How can a small helical protein hold a surface where nonpolar side chains lie among charges of both signs? It must cover the nonpolar groups without stranding the charged ones away from water or a partner. That is the problem posed here to a 71-residue minibinder by the transcriptional activator HlyU from Pseudovibrio. All structures and effects on binding described below come from prediction, and none from laboratory measurement.

Target sequence: MGFFSRLFGGNKDENSAPAAKAEEFEGYLIYSEPSRRGGQWQTAGRITKQFGEETKEHVFIRADTHASEDEAKEFSSRKAKQIIKEMGDGMFT

Starting binder: SLPSYKEIEDFVFALRKMTRREAFLSFEKFLAKHGPGVKEQIKKMLQAIDPDDDGFKNVRKLLKEFLKILQ

Here is the predicted structure of the unmutated complex.
Amino acid sequence: MGFFSRLFGGNKDENSAPAAKAEEFEGYLIYSEPSRRGGQWQTAGRITKQFGEETKEHVFIRADTHASEDEAKEFSSRKAKQIIKEMGDGMFT
Amino acid sequence: SLPSYKEIEDFVFALRKMTRREAFLSFEKFLAKHGPGVKEQIKKMLQAIDPDDDGFKNVRKLLKEFLKILQ
């Protein structure tokens, strides 16, 4: 919950929301965090990687929307994996 | 003061429905409100928008033009 709010300028809420479950892929953590838009769910999420003590983050969003949150999460995961394969660590620059 | 993530998101997504003239007027207002430091926020949003997403093609073009103005 709190991570969705942070992604799109909502309330900081790390102490009251369940953490989004990360998916590990090629050394990256994927957080599939669709944004709710008018009763639909917009493909969006975050990709993180730890570099020593620092964690870097890449935020992504697409224009497509989906009828269910679960469907949007699947598309978000697919897009995140594509970004990792195409950009690698270059997504953080 | 710098915009919140919601403010930059709202600015950027509104561009989808704007003519070029409207978009540049919107940019002038956004710049006047938040100052030239918005360059970094616009750059981050351009990086966040999927380059293969045709739904944002015009938005990507406009954001690149805005960044040129801010250089």

In the starting model, the binder's first helix lays Tyr5 against target Phe8, and Phe13 against target Arg37 and Ile61. Binder Ala48, in the third helix, forms a main-chain hydrogen bond with target Ile61, and the following loop runs past target Arg62 and Ala63. Substitutions are always in the binder. Each variant is compared with the baseline, the best design up to that point.

## Variant 1: Asp50Glu/Phe56Asp

The predicted binding outlook for Asp50Glu/Phe56Asp is negative. In the baseline's loop, Asp50 forms salt bridges with target Arg62 and Lys79, while Phe56 rests against target Arg62 and Ala63. The variant lengthens the acid, trades the ring for a charge, and cannot be docked reliably. Losing the ring's nonpolar surface may be costly, but the two effects are not separated.

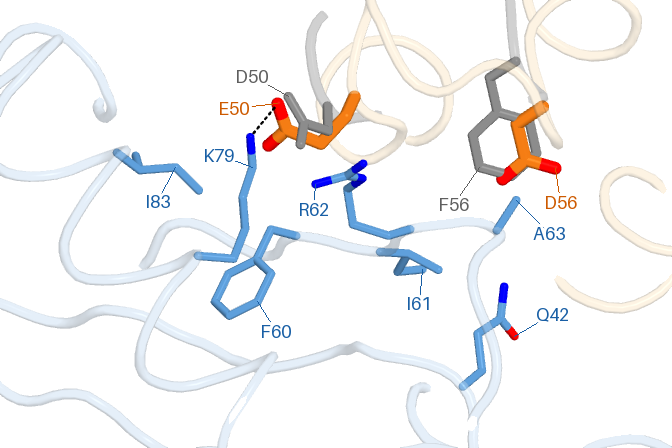
Asp50Glu/Phe56Asp near target Arg62, Ala63 and Lys79, with old side chains gray, new ones orange and target residues blue. Each close-up shows one of several predicted models, with close polar atoms joined by dashes; a bond that most other predictions lack is treated as absent in the text.

## Variant 2: Asp50Tyr/Asp52Tyr

With Asp50Tyr/Asp52Tyr installed, the design is predicted to be an inferior binder. Replacing loop residue Asp52 removes a negative charge close to target Glu86, which could help in principle. Tyrosine at 50, however, cannot form the aspartate's salt bridges, and no dependable complex emerges.

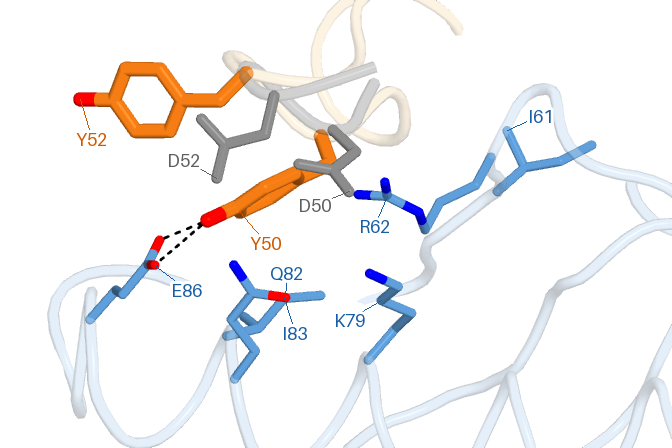
Asp50Tyr/Asp52Tyr near target Arg62, Lys79 and Glu86.

## Variant 3: Asp50Asn

Once Asp50Asn is introduced, binding is expected to decrease. Asparagine keeps nearly the size and shape of aspartate but lacks its charge, and this alone leaves the binder's placement uncertain. The inference is that target Arg62 and Lys79 need an anionic partner, for which a neutral hydrogen-bonding group is a poor substitute.

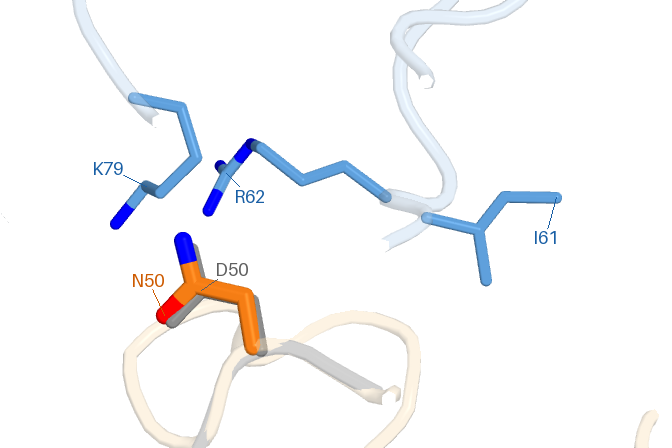
Asp50Asn laid onto the baseline pose, beside target Ile61, Arg62 and Lys79.

## Variant 4: Gln47Asn

For Gln47Asn, predicted binding is about steady. Gln47, in the third helix, only grazes target His58 and Thr93, and the shorter amide is just as marginal beside target His58 and Val59. Binder Met45 gains a contact with target Phe8, without evident benefit. The baseline keeps its glutamine.

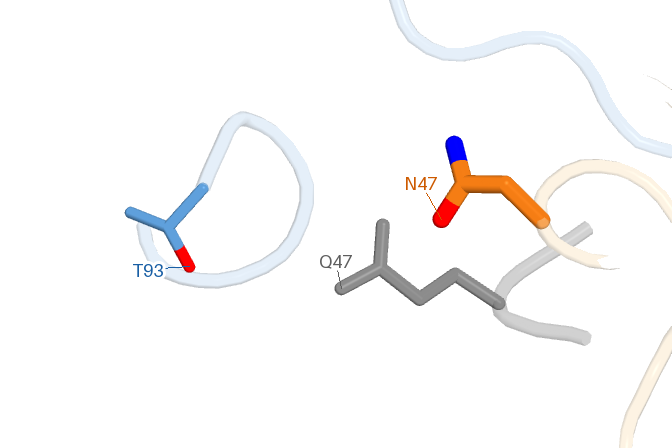
Gln47Asn near target Thr93.

## Variant 5: Asp50Ser/Asp53Phe

Asp50Ser/Asp53Phe behaves in the model as a compromised binder. Loop residue Asp53 lies against target Arg62 and Ala63 and hydrogen-bonds to the Ala63 backbone, despite the like charge of target Asp64 nearby. Phenylalanine has no polar side-chain group to offer, and serine removes the charge at 50. Either change could account for the lack of a well-defined complex.

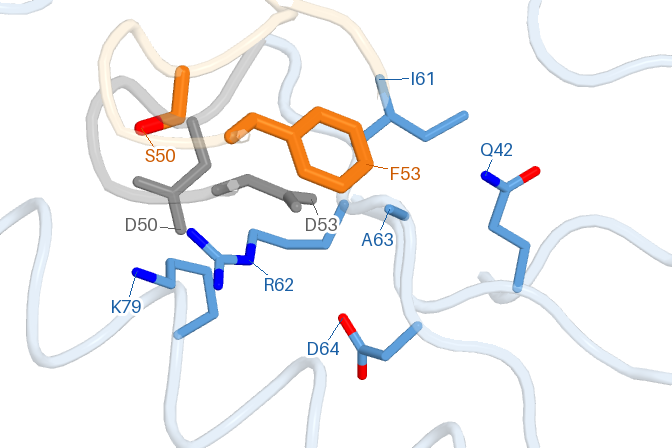
Asp50Ser/Asp53Phe near target Arg62, Ala63, Asp64 and Lys79.

## Variant 6: Lys6Tyr/Glu9Ile

Following Lys6Tyr/Glu9Ile, the binder is predicted to bind about as strongly as before. Position 6 makes no lasting target contact with either residue. Its first-helix neighbor Glu9 only brushes target Arg37, whereas Ile9 settles against target Ile61. The binder shifts, bringing its Ile49 onto Ile61 too, but losing the main-chain hydrogen bond between its Asp50 and that residue. Gains and losses appear to cancel, and the pair is not kept.

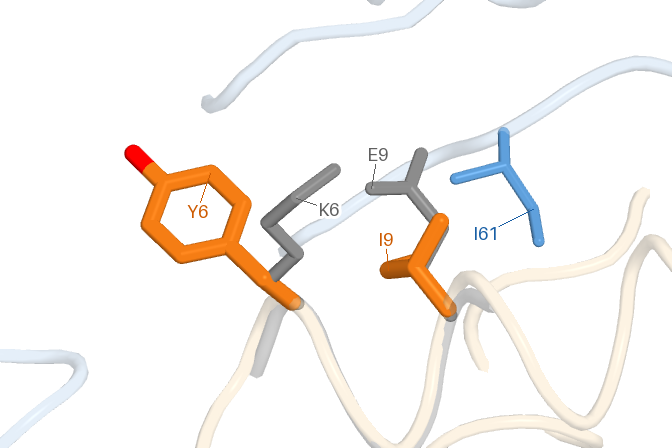
Lys6Tyr/Glu9Ile near target Ile61, with the old binder laid onto the new pose.

## Variant 7: Glu9Trp/Asp53Ile

For Glu9Trp/Asp53Ile, the computed binding outlook is unfavorable, and the model settles on no trustworthy arrangement. Position 9 has already accepted a nonpolar residue, so suspicion falls on Ile53, which cannot hydrogen-bond to target Ala63 through its side chain. Crowding by the much larger tryptophan remains possible.

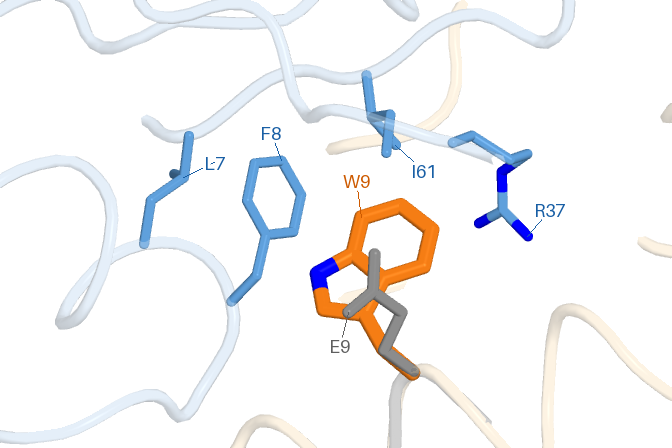
Glu9Trp laid onto the baseline pose, near target Phe8, Arg37 and Ile61.

## Variant 8: Tyr5His/Phe13Thr

With Tyr5His/Phe13Thr in place, the model suggests a roughly equivalent binder. His5 contacts target Val59, where Tyr5 met target Phe8. The smaller Thr13 still touches target Arg37 but no longer reaches target Ile61, which binder Met45 now covers. That repacking may compensate for the lost ring. The baseline is unchanged.

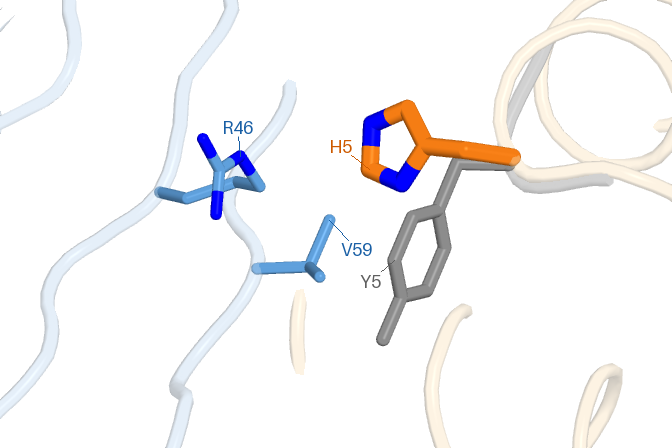
Tyr5His near target Arg46 and Val59, with the old binder laid onto the new pose.

## Variant 9: Ala48Leu

When Ala48Leu is made, binding is expected to fall below the baseline. Ala48 hydrogen-bonds to target Ile61 backbone to backbone, which requires the chains to approach closely. Leucine has the same backbone groups, yet gives no credible docking. Its bulk probably holds the helix away from the target's strand.

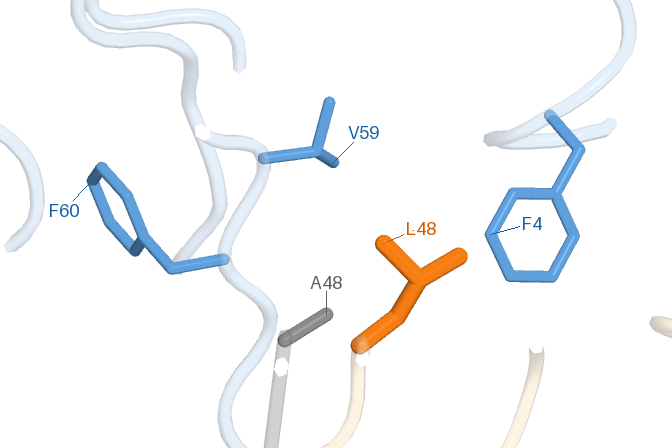
Ala48Leu near target Phe4, Val59 and Phe60.

## Variant 10: Phe13Thr/Phe56Val

For Phe13Thr/Phe56Val, modelled binding is lower, and the binder's position is unresolved. Both rings give way to short, branched side chains. Because Thr13 is tolerated alongside His5, the likelier cause is that valine cannot cover target Arg62 and Ala63 as Phe56 does, though the two losses may compound.

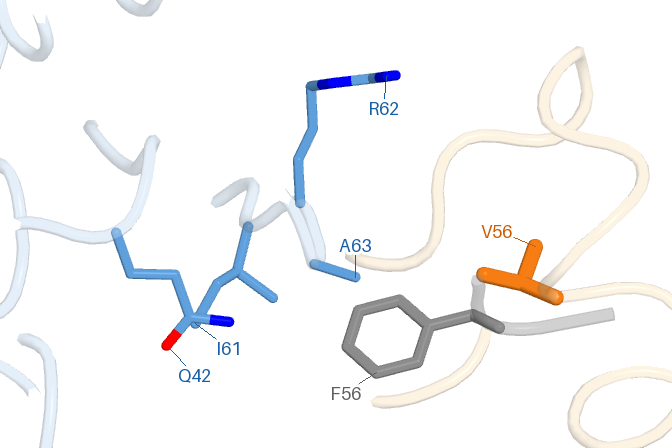
Phe56Val laid onto the baseline pose, near target Ile61, Arg62 and Ala63.

## Variant 11: Asp52Ser/Phe56Tyr

Asp52Ser/Phe56Tyr is predicted to behave as a poorer binder. Serine removes the like charge near target Glu86, and tyrosine adds only a hydroxyl to the ring beside target Arg62 and Ala63. Even so, no reliable complex forms. The baseline contacts do not explain why, or identify the substitution responsible.

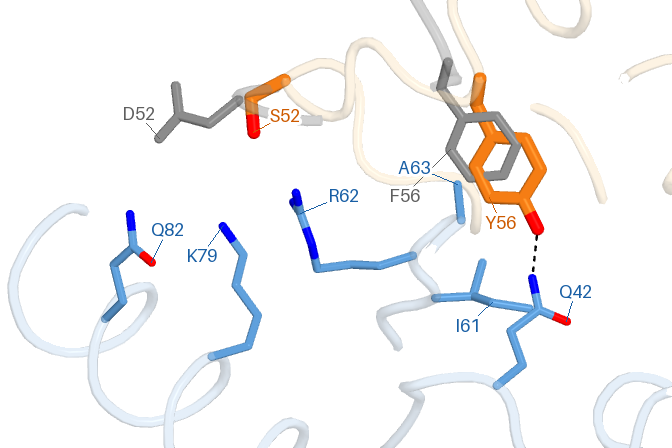
Asp52Ser/Phe56Tyr near target Arg62, Ala63, Lys79 and Gln82.

## Variant 12: Asp53Tyr

After Asp53Tyr, the binder is expected to hold the target more weakly. Tyrosine would relieve repulsion from target Asp64, but it replaces the compact group that hydrogen-bonds to the target's Ala63 backbone, and the docking becomes uncertain. This single substitution suggests that the aspartate's fit outweighs the cost of the neighboring charge.

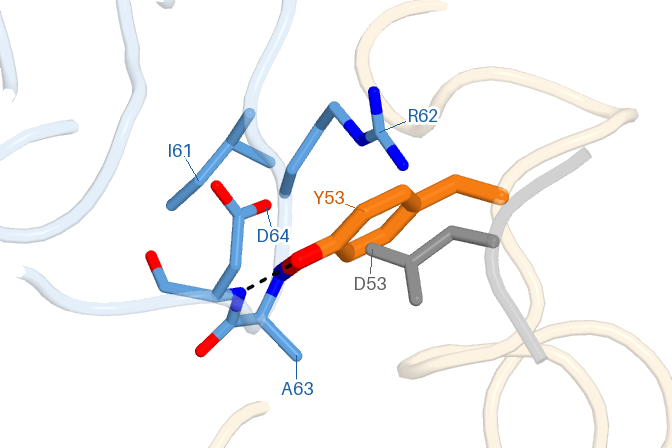
Asp53Tyr near target Arg62, Ala63 and Asp64.

## Variant 13: Phe13Trp

The predicted binding outlook for Phe13Trp is strongly positive. Phe13 touches target Arg37 and Ile61; the larger indole keeps Arg37 and extends across target Gln42, Ala63 and Thr65. A broad ring with a polar NH plausibly suits this partly polar patch, and aromatic faces associate well with arginine.

The binder also shifts. Its Ile49 takes up contact with target Ile61, its Tyr5 moves from target Phe8 to Val59, and its Asp52 is no longer close to target Glu86. These adjustments may contribute to the gain. Phe13Trp becomes the baseline.

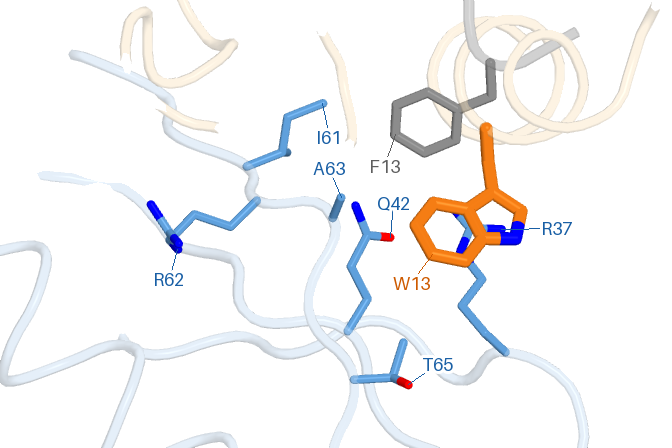
Phe13Trp among target Arg37, Gln42, Ile61, Ala63 and Thr65.

## Variant 14: Gln47Asn/Asp50Glu

With Gln47Asn/Asp50Glu added, the design is predicted to be a superior binder. Asn47 remains peripheral, skimming target His58 and Met91. Glu50 preserves the salt bridges with target Arg62 and Lys79, although it comes near target Glu86. Its extra reach may suit the shifted pose, but the contacts show no clear gain, and neither substitution is tested alone on this baseline. Both are carried forward. Glutamate is evidently acceptable here, which makes Phe56Asp the likelier liability in variant 1.

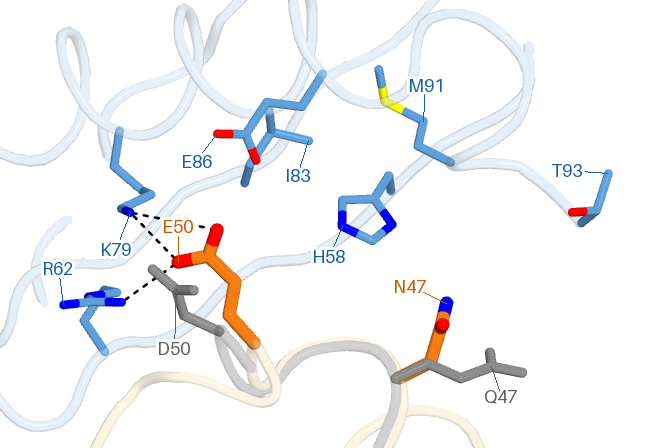
Gln47Asn/Asp50Glu near target His58, Arg62, Lys79, Glu86 and Met91.

## Variant 15: Glu50Asp/Phe56Tyr

Once Glu50Asp/Phe56Tyr is applied, binding is expected to decline. Asp50 retains its salt bridges and withdraws from target Glu86. Tyr56 keeps the ring contacts with target Ile61, Arg62 and Ala63 and adds a hydrogen bond to target Gln42. Binder Asp53, however, loses the salt bridge it makes with target Arg62 in the baseline. That loss may outweigh the new bond, though it cannot be assigned to either substitution.

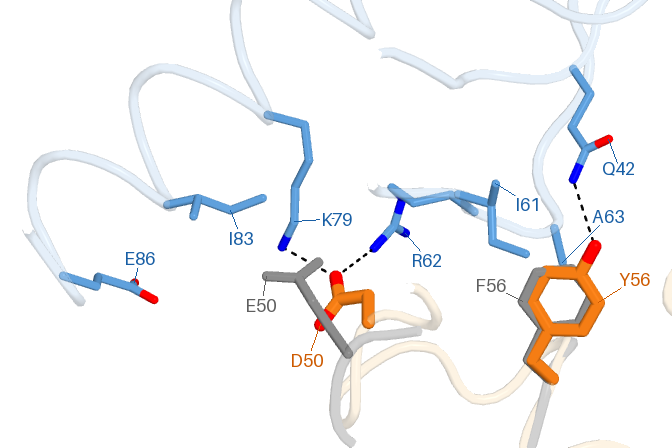
Glu50Asp/Phe56Tyr near target Gln42, Arg62, Lys79 and Glu86.

## Variant 16: Asp53Glu

For Asp53Glu, predicted binding is far lower. Glutamate keeps the charge and the hydrogen bond to the target's Ala63 backbone, but loses the salt bridge with target Arg62 while remaining near target Asp64. Binder Glu50 also trades its packing against target Lys79 for Arg62, and a new hydrogen bond from the binder's Ala48 backbone to Arg62 fails to compensate. One extra methylene apparently misplaces the carboxylate.

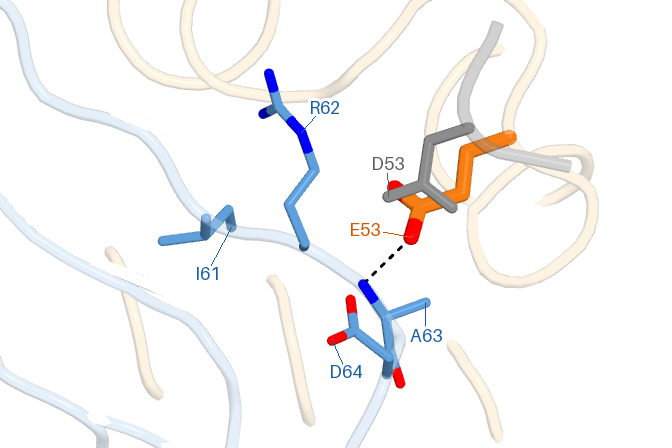
Asp53Glu near target Arg62, Ala63 and Asp64.

## Variant 17: Trp13Phe/Leu25Glu

Trp13Phe/Leu25Glu behaves in the prediction as a severely compromised binder. Phe13 retains target Arg37 but gives up target Gln42, Ala63 and Thr65. As the binder shifts, its Ile49 leaves target Ile61 and its Asp53 loses the salt bridge with target Arg62. Position 25, in the second helix, has no persistent target contact before or after. Loss of the indole is the likely cause, mirroring variant 13, although Glu25 could also disturb the binder's fold.

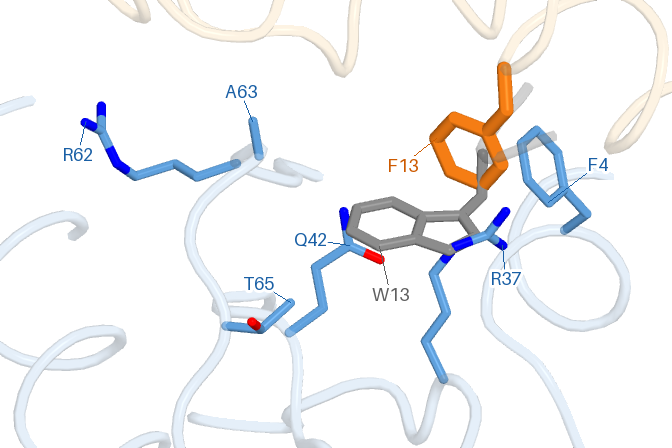
Trp13Phe near target Arg37, Gln42, Ala63 and Thr65.

## What the target asks of a binder

The best design overall is variant 14, carrying Phe13Trp/Gln47Asn/Asp50Glu. It is predicted to bind far better than the starting design, through a confidently modelled interface.

Final binder: SLPSYKEIEDFVWALRKMTRREAFLSFEKFLAKHGPGVKEQIKKMLNAIEPDDDGFKNVRKLLKEFLKILQ

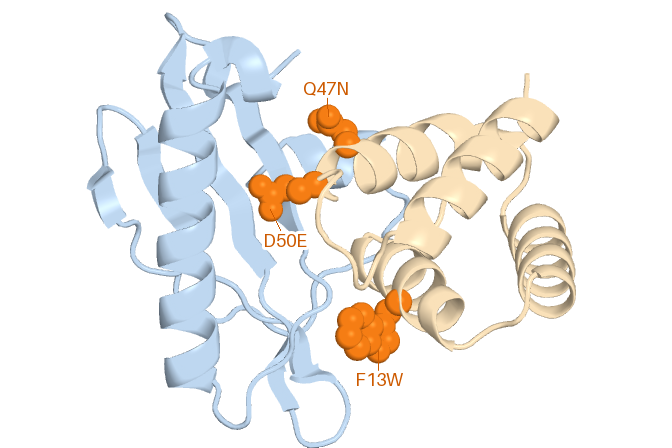
The final complex, with the target pale blue, the binder pale orange and side chains that differ from the start as orange spheres.

The predictions favor tryptophan at binder position 13, spanning target Arg37, Gln42, Ala63 and Thr65. Beside it in the final model, binder Glu9 and Asp10 form salt bridges with Arg37. Binder Met45, Ile49 and Phe56 cover target Ile61, and a small residue at 48 appears to allow the main-chain hydrogen bond to it.

In the binder's loop, the predictions favor an acid at 50 facing target Arg62 and Lys79, with glutamate in the best design. Position 53 prefers aspartate, which engages both Arg62 and the backbone of target Ala63. Phenylalanine is the safest choice at 56, since every replacement, always made with a second substitution, fares worse. Binder positions 5, 6, 9 and 47 appear more permissive.

The changes to avoid, on these predictions, are neutralizing position 50, lengthening or removing the acid at 53, adding bulk at 48 and giving up the indole at 13.